# Design review: an antibody Fv against Phytoplasma ribonuclease P protein

A helical histidine, approached from several sides by the antibody's heavy chain, marked this site on the protein component of Phytoplasma ribonuclease P. Nearby, the light chain met a patch of phenylalanine and leucine edged with polar residues.

Target sequence: MKKKFIIKKDIDISNILKLKKSIGNPFFVLYYSKNKNQTHFKFALSIGKKYGKAYERNLIKRRLRMIIHEFHILIDFKISFVLVIKPKAKNLTFQQIKEDFFILLKKSNLII

Starting Fv: VH: DVQLQESGPGLVKPSQSLSLTCTVTGYSSKSRAEWNWIRQFPGNKLEWMGYISSYGYISYNPSLKSRISITRDTSKNQFFLQLNSVTTEDTATYYCAIRIKRLFYWGQGTLVTVSA VL: DIVLTQSPTIMSVSPGEKVTLTCSASSSILEAFLYWYQQKPGSSPKVWIYSSSKLASGVPARFSGSGSGTSYSLTISSMEAEDAASYFCLQTFTAPYTFGGGTKLELK

Folding the sequences together gives this model.
């Protein structure tokens, strides 16, 4: 994903988390906010060390960035989201991650 | 109304390159879309060839690998297909198609025959 | 690649009969990415059903779509002469996007 889609500032991430607009499941929690002045969506991935080793954390992040890239045209451009990755997500295949993430976006009305 | 029109040569010799243009009206090339090329062979089988997105991302069918190139000119609201090293097996009707959200809008198609 | 299998290749149906066309995927896909197309000779394919069950604009209410996972269907509640056409499924869940081989629906 191009850097313009990545939330850079910690304050912006914190503000999204504070809104408590979220939908979760055993694998992920999706926090989001809307900004009508945005021209493209923005995102951040959050993962704790309890998930696994550094290479395992990097693998799930790479997979999620690939998935977000594949769905990039479908995601509402007014949305900024933070996806929290839970330890159980380590048990998912790439296809299962992709399916589960899309379902979260749909339930959150973030698909256009 | 979104409308797409394919244009280009209808006859190409083997080993040469096939080049097609899709002209889009009723939708801005700066707006979010996938711009696809799809072909239909004799016998009606359909094959997705690839797309370029409004963000410049490219996805190609692996069956076409290094033979295919999809590009765009946003100033003219056009996008292009180039298929190199064609054979008679590339004879097909070629469609451009734009995906906006979850709906596809197709051109009328143009027949390209690859023959000596 | 996800292979979409449509069988039979040709189906003949009497006016007024219920028609069910099937599309089987080689691996699970999300129903939001499953399309059905109708194509008549001399015309480009037209999107008929999107997101597995949603009718495109202008599609008669006698059409419906259903399915999940690896199994999808298009149903016509009562066959009419204008419904004779070829029908293709398409998945856009995983690149490369892939089409089924199609079913030609004929009026008896």

Numbering runs sequentially along each chain and follows no antibody scheme. Residues labelled heavy-chain or light-chain belong to the binder. All structures and outcomes here are computed predictions, plausible but untested by experiment.

## 1. Heavy-chain S54D + Y55F

With S54D + Y55F in CDR-H2, the binder was predicted to be on par with the running best, then the starting design. Heavy-chain Asp54 gained a hydrogen bond to target His72, but heavy-chain Ser53 lost its own. Heavy-chain Phe55 still lay against target Phe5 and His72, without the backbone hydrogen bond to Lys2. Gains and losses may have cancelled, and neither swap was kept.

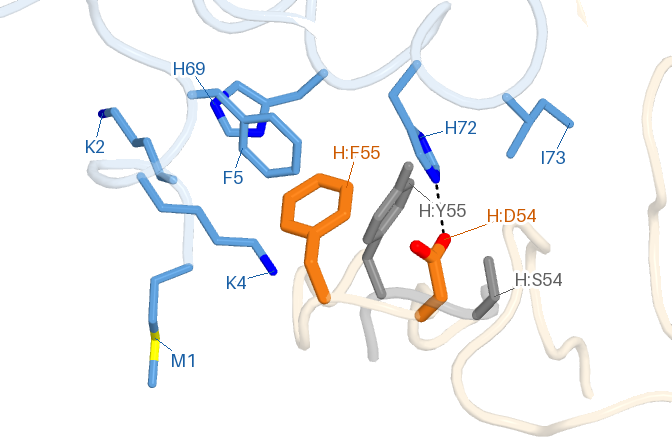
Heavy-chain S54D + Y55F near target Lys2, Phe5 and His72, with old side chains gray, new ones orange and target residues blue. Dashes in these pictures mark polar contacts in a single prediction; the text goes by what most predictions agree on, which may be fewer bonds.

## 2. Heavy-chain R32F

According to the model, R32F likely diminished binding. This CDR-H1 arginine had hydrogen-bonded to the backbone of target Ile73 and Ile75 and rested against Ile73 and Phe77. A phenyl ring cannot donate such bonds, which may explain the loss, although the variant could not be placed reliably.

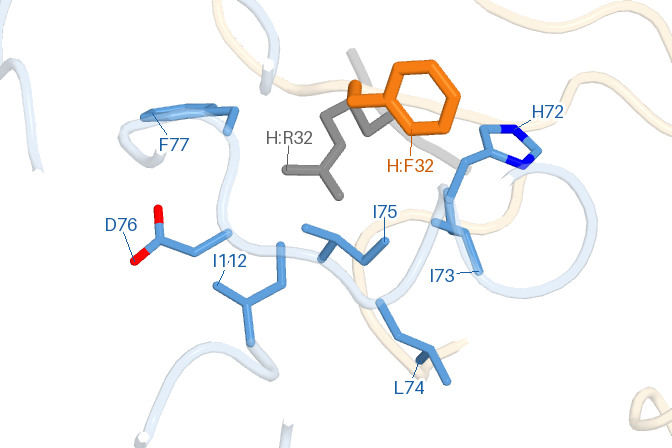
Heavy-chain R32F beside target Ile73, Ile75 and Phe77.

## 3. Light-chain F33W

Carrying F33W, the modelled complex appeared much less stable than the running best. Light-chain Phe33, in CDR-L1, had nestled against target Phe71, Leu74 and Phe102. The larger indole may not have fitted this hydrophobic patch, but no dependable structure emerged to show it.

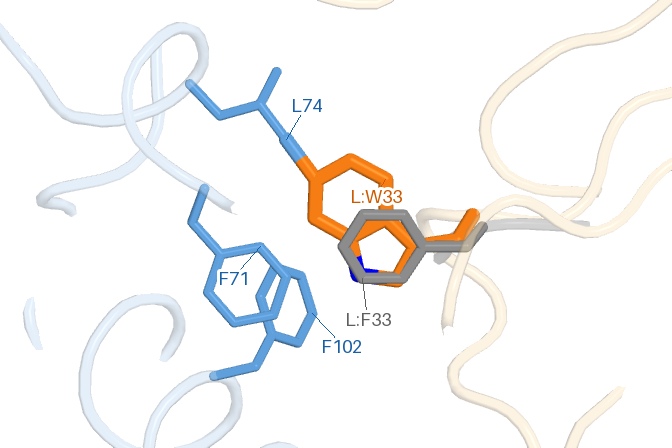
Light-chain F33W with target Phe71, Leu74 and Phe102.

## 4. Heavy-chain Y57R + light-chain F93V

The Y57R + F93V variant sharply reduced predicted binding. Heavy-chain Tyr57 had contacted target His69 and His72 and hydrogen-bonded to the Lys2 backbone. Light-chain Phe93, in CDR-L3, had lain across target Gln95, Lys98 and Glu99. With both rings removed together and the resulting arrangement uncertain, neither swap could be blamed alone.

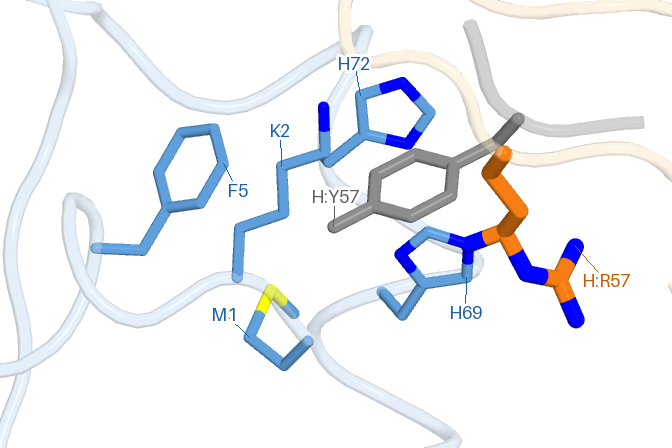
Heavy-chain Y57R near target Lys2, His69 and His72.

## 5. Light-chain S28P

The computed effect of S28P was neutral for binding. This CDR-L1 position hydrogen-bonded to target Gln95 through its backbone, and proline preserved that bond, which probably explains the tolerance. Serine stayed in the running best.

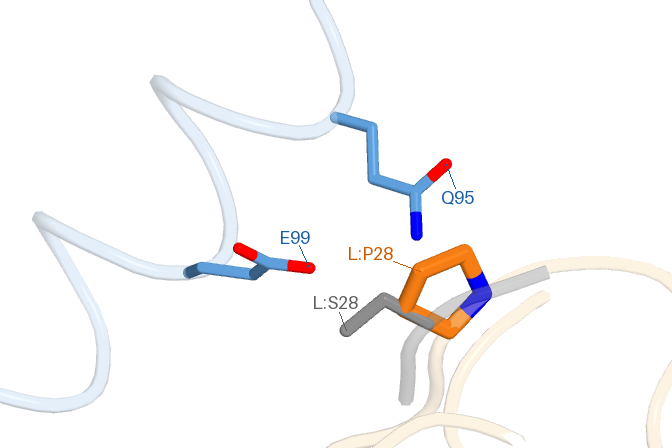
Light-chain S28P beside target Gln95 and Glu99.

## 6. Heavy-chain Y57R

Alone, Y57R was predicted to bring essentially no change from the running best, and it was set aside. Arginine still touched target His69 but gave up the Lys2 hydrogen bond and His72 packing, while heavy-chain Ser53 lost its bond to target His72. That tolerance suggests variant 4 suffered from light-chain F93V or from the combination.

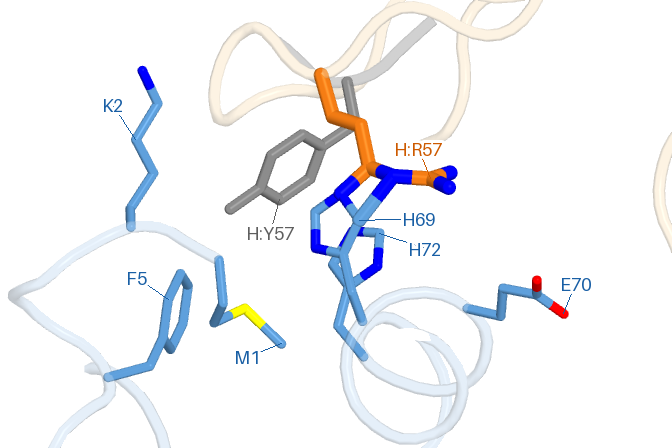
Heavy-chain Y57R with target Lys2, Phe5, His69 and His72.

## 7. Heavy-chain S53N

With S53N, the binder was expected to match the running best. Asparagine maintained this CDR-H2 position's hydrogen bond to target His72 and added packing there, while heavy-chain Arg32 lost its bond to the target Ile73 backbone. One small polar residue apparently stood in for another, and serine was retained.

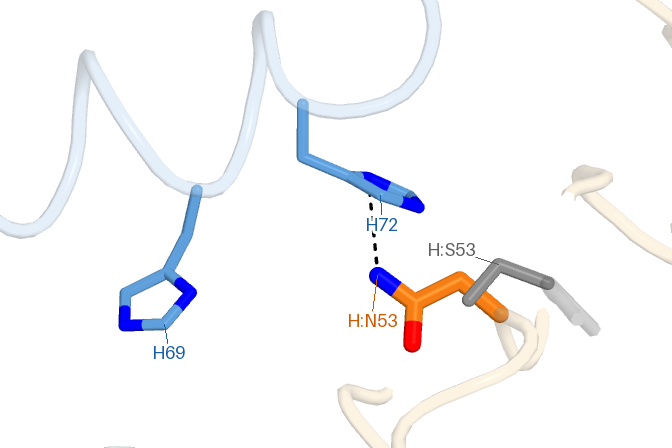
Heavy-chain S53N near target His69 and His72.

## 8. Heavy-chain Y55L + R99I

The model indicated that Y55L + R99I likely weakened binding. Heavy-chain Leu55 still met target Phe5 and His72, but traded Ile73 for Phe77 and lacked the backbone bond to Lys2. In CDR-H3, heavy-chain Arg99 had only grazed target Ile73, and isoleucine found no lasting contact. The light chain also lost contacts with target Gln95. Removing the aromatic ring is a plausible cause, but the swaps were not separated.

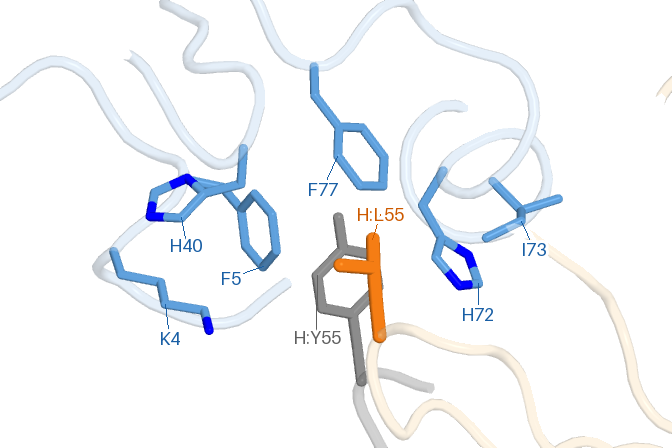
Heavy-chain Y55L among target Phe5, His72, Ile73 and Phe77.

## 9. Light-chain A32F

Carrying A32F, the modelled complex appeared more stable, and this variant became the running best. The CDR-L1 alanine had touched only target Phe102, whereas phenylalanine also reached Ile111. Covering more hydrophobic surface probably produced the gain. Elsewhere, light-chain Ser28 gained a hydrogen bond to target Glu99, and heavy-chain Arg32 stopped packing against target Ile73.

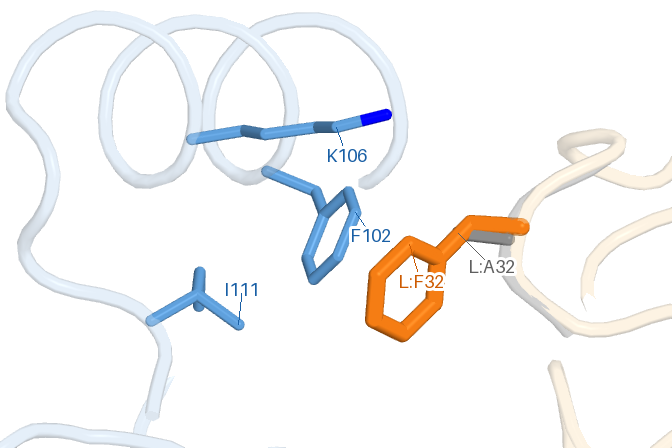
Light-chain A32F with target Phe102, Lys106 and Ile111.

## 10. Heavy-chain R32K + Y55R

Relative to the new running best, R32K + Y55R greatly reduced predicted binding. Heavy-chain Arg32 had by now rested on target Phe77 and Ile112, and lysine instead bonded to the backbone of His72, Ile73 and Ile75. Heavy-chain Arg55 bonded to the target Thr39 backbone but abandoned tyrosine's packing against Phe5, His40, His72 and Ile73. Neighbouring CDR-H2 bonds to target His72 and Lys2 also disappeared. The new polar contacts apparently could not offset these losses, though each swap's share remained unknown.

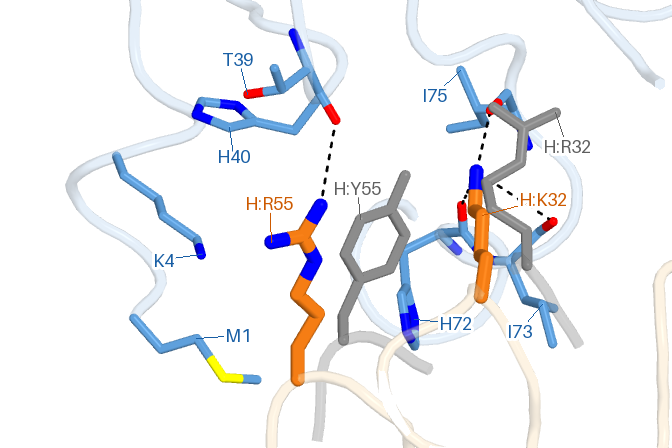
Heavy-chain R32K + Y55R near target Thr39, His40, His72, Ile73 and Ile75.

## 11. Light-chain F33I

The predicted effect of F33I was unfavorable for binding. Isoleucine lost target Phe71 and only brushed Leu74 and Phe102, suggesting that a shorter, branched side chain could not span the patch. Light-chain Phe93 picked up target Phe71 and heavy-chain Tyr51 met target His72, without making up the difference.

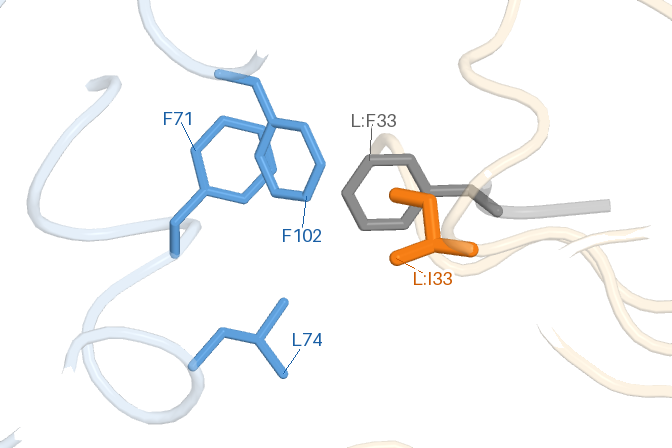
Light-chain F33I beside target Phe71, Leu74 and Phe102.

## 12. Light-chain F33Y

F33Y was computed to be a large regression from the running best. Tyrosine added only a hydroxyl to the ring that had contacted target Phe71, Leu74 and Phe102. That group may have been crowded or buried without a partner, but the structure was too uncertain to tell.

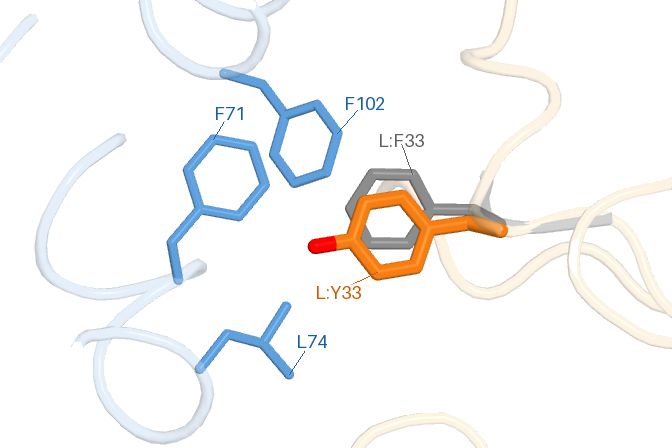
Light-chain F33Y near target Phe71, Leu74 and Phe102.

## 13. Light-chain S28Q

With S28Q, predicted binding stayed level with the running best. Like serine, glutamine hydrogen-bonded to target Glu99 and, through its backbone, to Gln95, so its extra length seemed to add little. Heavy-chain Arg32 regained contact with target Ile73, but the swap was not carried forward.

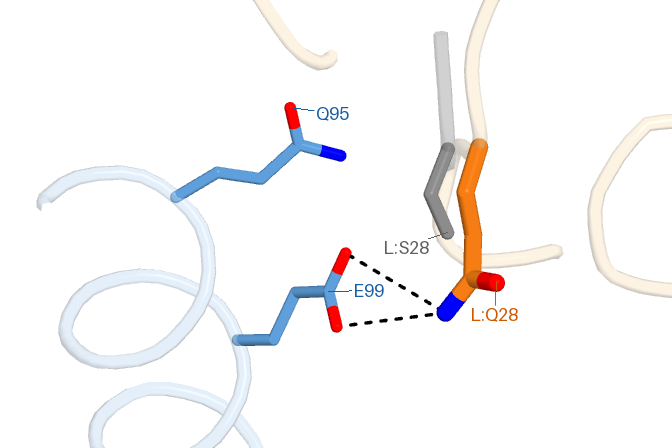
Light-chain S28Q with target Gln95 and Glu99.

## 14. Light-chain F33S

By the model's account, F33S likely weakened binding severely. Serine made no persistent contact where phenylalanine had engaged target Phe71, Leu74 and Phe102. With smaller, larger and more polar replacements all faring poorly, this patch seemed to select for both shape and hydrophobicity.

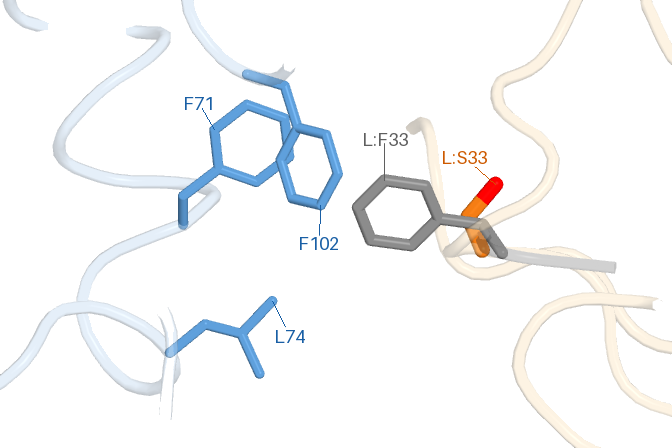
Light-chain F33S alongside target Phe71, Leu74 and Phe102.

## 15. Light-chain F93K

Carrying F93K, the modelled complex appeared less stable than the running best. Lysine retained the backbone bond to target Lys98 and packing against Lys98 and Glu99, adding a Glu99 salt bridge and a Gln95 hydrogen bond. However, packing against Gln95 vanished, as did that residue's bond to the light-chain Ser28 backbone. The new polar contacts may not have repaid the loss of the ring and the cost of stripping water from a charge.

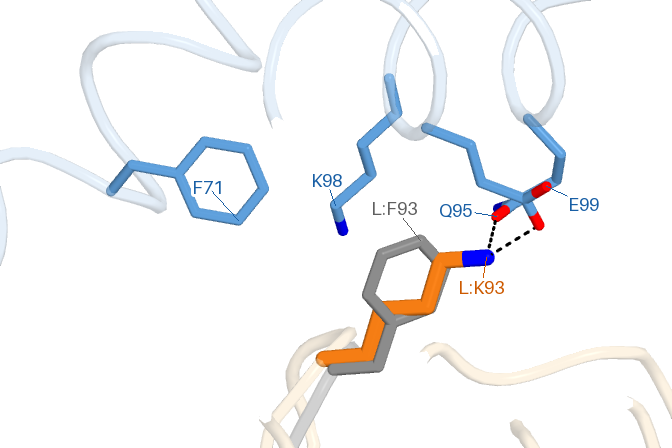
Light-chain F93K near target Gln95, Lys98 and Glu99.

## 16. Heavy-chain A33V + Y57F

The A33V + Y57F variant improved predicted binding and became the running best. Heavy-chain Phe57 gave up tyrosine's hydrogen bond to the target Lys2 backbone, kept its packing against Lys2, Phe5, His69 and His72, and added Met1. Heavy-chain Val33, like alanine, only skimmed target Ile73.

Heavy-chain Arg32 gained a bond to the target Thr39 backbone, and heavy-chain Tyr51 met target His72. Meanwhile, heavy-chain Glu34 left target Ile73, and light-chain Ser28 lost its bond to target Glu99. Broader ring packing may explain the gain, but neither swap was tested alone.

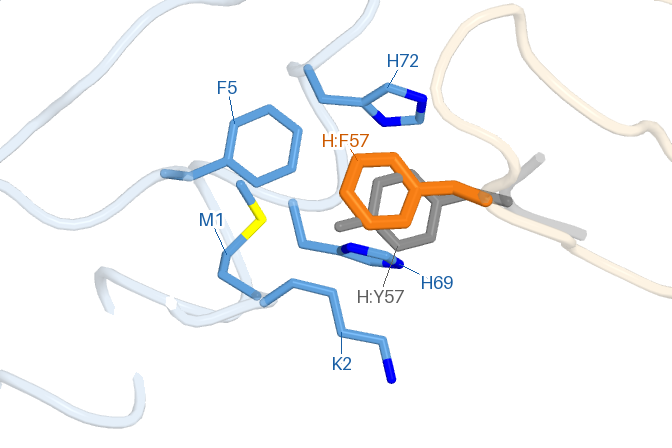
Heavy-chain Y57F among target Met1, Lys2, Phe5, His69 and His72.

## 17. Heavy-chain S53L + F57Q

The computed effect of S53L + F57Q was strongly unfavorable for binding. Heavy-chain Leu53 touched target His72 but could not hydrogen-bond to it, and heavy-chain Gln57 made only glancing contact with target Met1 and His69. Heavy-chain Tyr51 and Tyr55 lost packing against target His72 and His40, respectively, while heavy-chain Arg32 switched backbone partners. Together, the swaps appeared to loosen CDR-H2's hold.

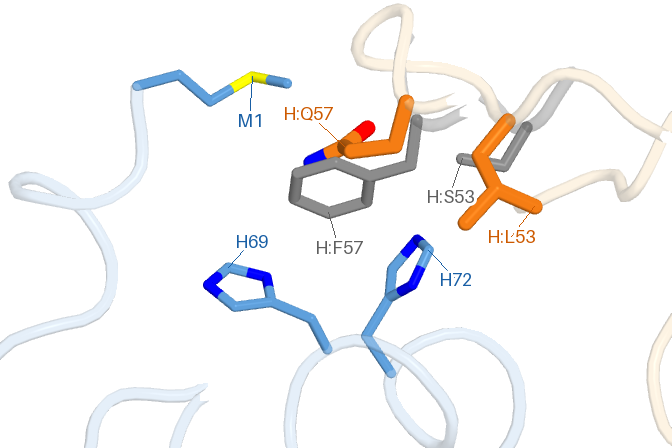
Heavy-chain S53L + F57Q near target Met1, His69 and His72, with the old binder superimposed on the new pose.

## The resulting design

The best design overall carried light-chain A32F and heavy-chain A33V + Y57F. It was predicted to bind far better than the start, with a confidently modelled interface.

Final Fv: VH: DVQLQESGPGLVKPSQSLSLTCTVTGYSSKSRVEWNWIRQFPGNKLEWMGYISSYGFISYNPSLKSRISITRDTSKNQFFLQLNSVTTEDTATYYCAIRIKRLFYWGQGTLVTVSA VL: DIVLTQSPTIMSVSPGEKVTLTCSASSSILEFFLYWYQQKPGSSPKVWIYSSSKLASGVPARFSGSGSGTSYSLTISSMEAEDAASYFCLQTFTAPYTFGGGTKLELK

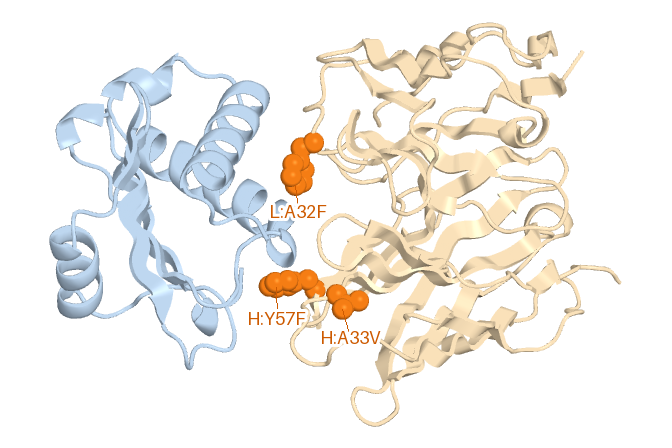
The whole final complex, with the target pale blue, the binder pale orange and side chains differing from the start as orange spheres.

## What the predictions favor

On the light chain, the predictions favored phenylalanine at position 33 against target Phe71, Leu74 and Phe102, and at position 32 against target Phe102 and Ile111. Light-chain Phe93 was preferred to lysine along target Gln95, Lys98 and Glu99. Light-chain position 28, bonding through its backbone, accepted serine, proline or glutamine.

On the heavy chain, they favored surrounding target His72 with a small hydrogen-bonding residue at position 53 and aromatic rings at 55 and 57. That evidence came largely from paired swaps, and arginine could replace tyrosine at 57. Heavy-chain Arg32, able to bond to the target backbone, was preferred to phenylalanine.

The predictions argued against replacing light-chain Phe33, even with another aromatic residue, and against assuming that a new hydrogen bond or salt bridge will compensate for a well-packed ring.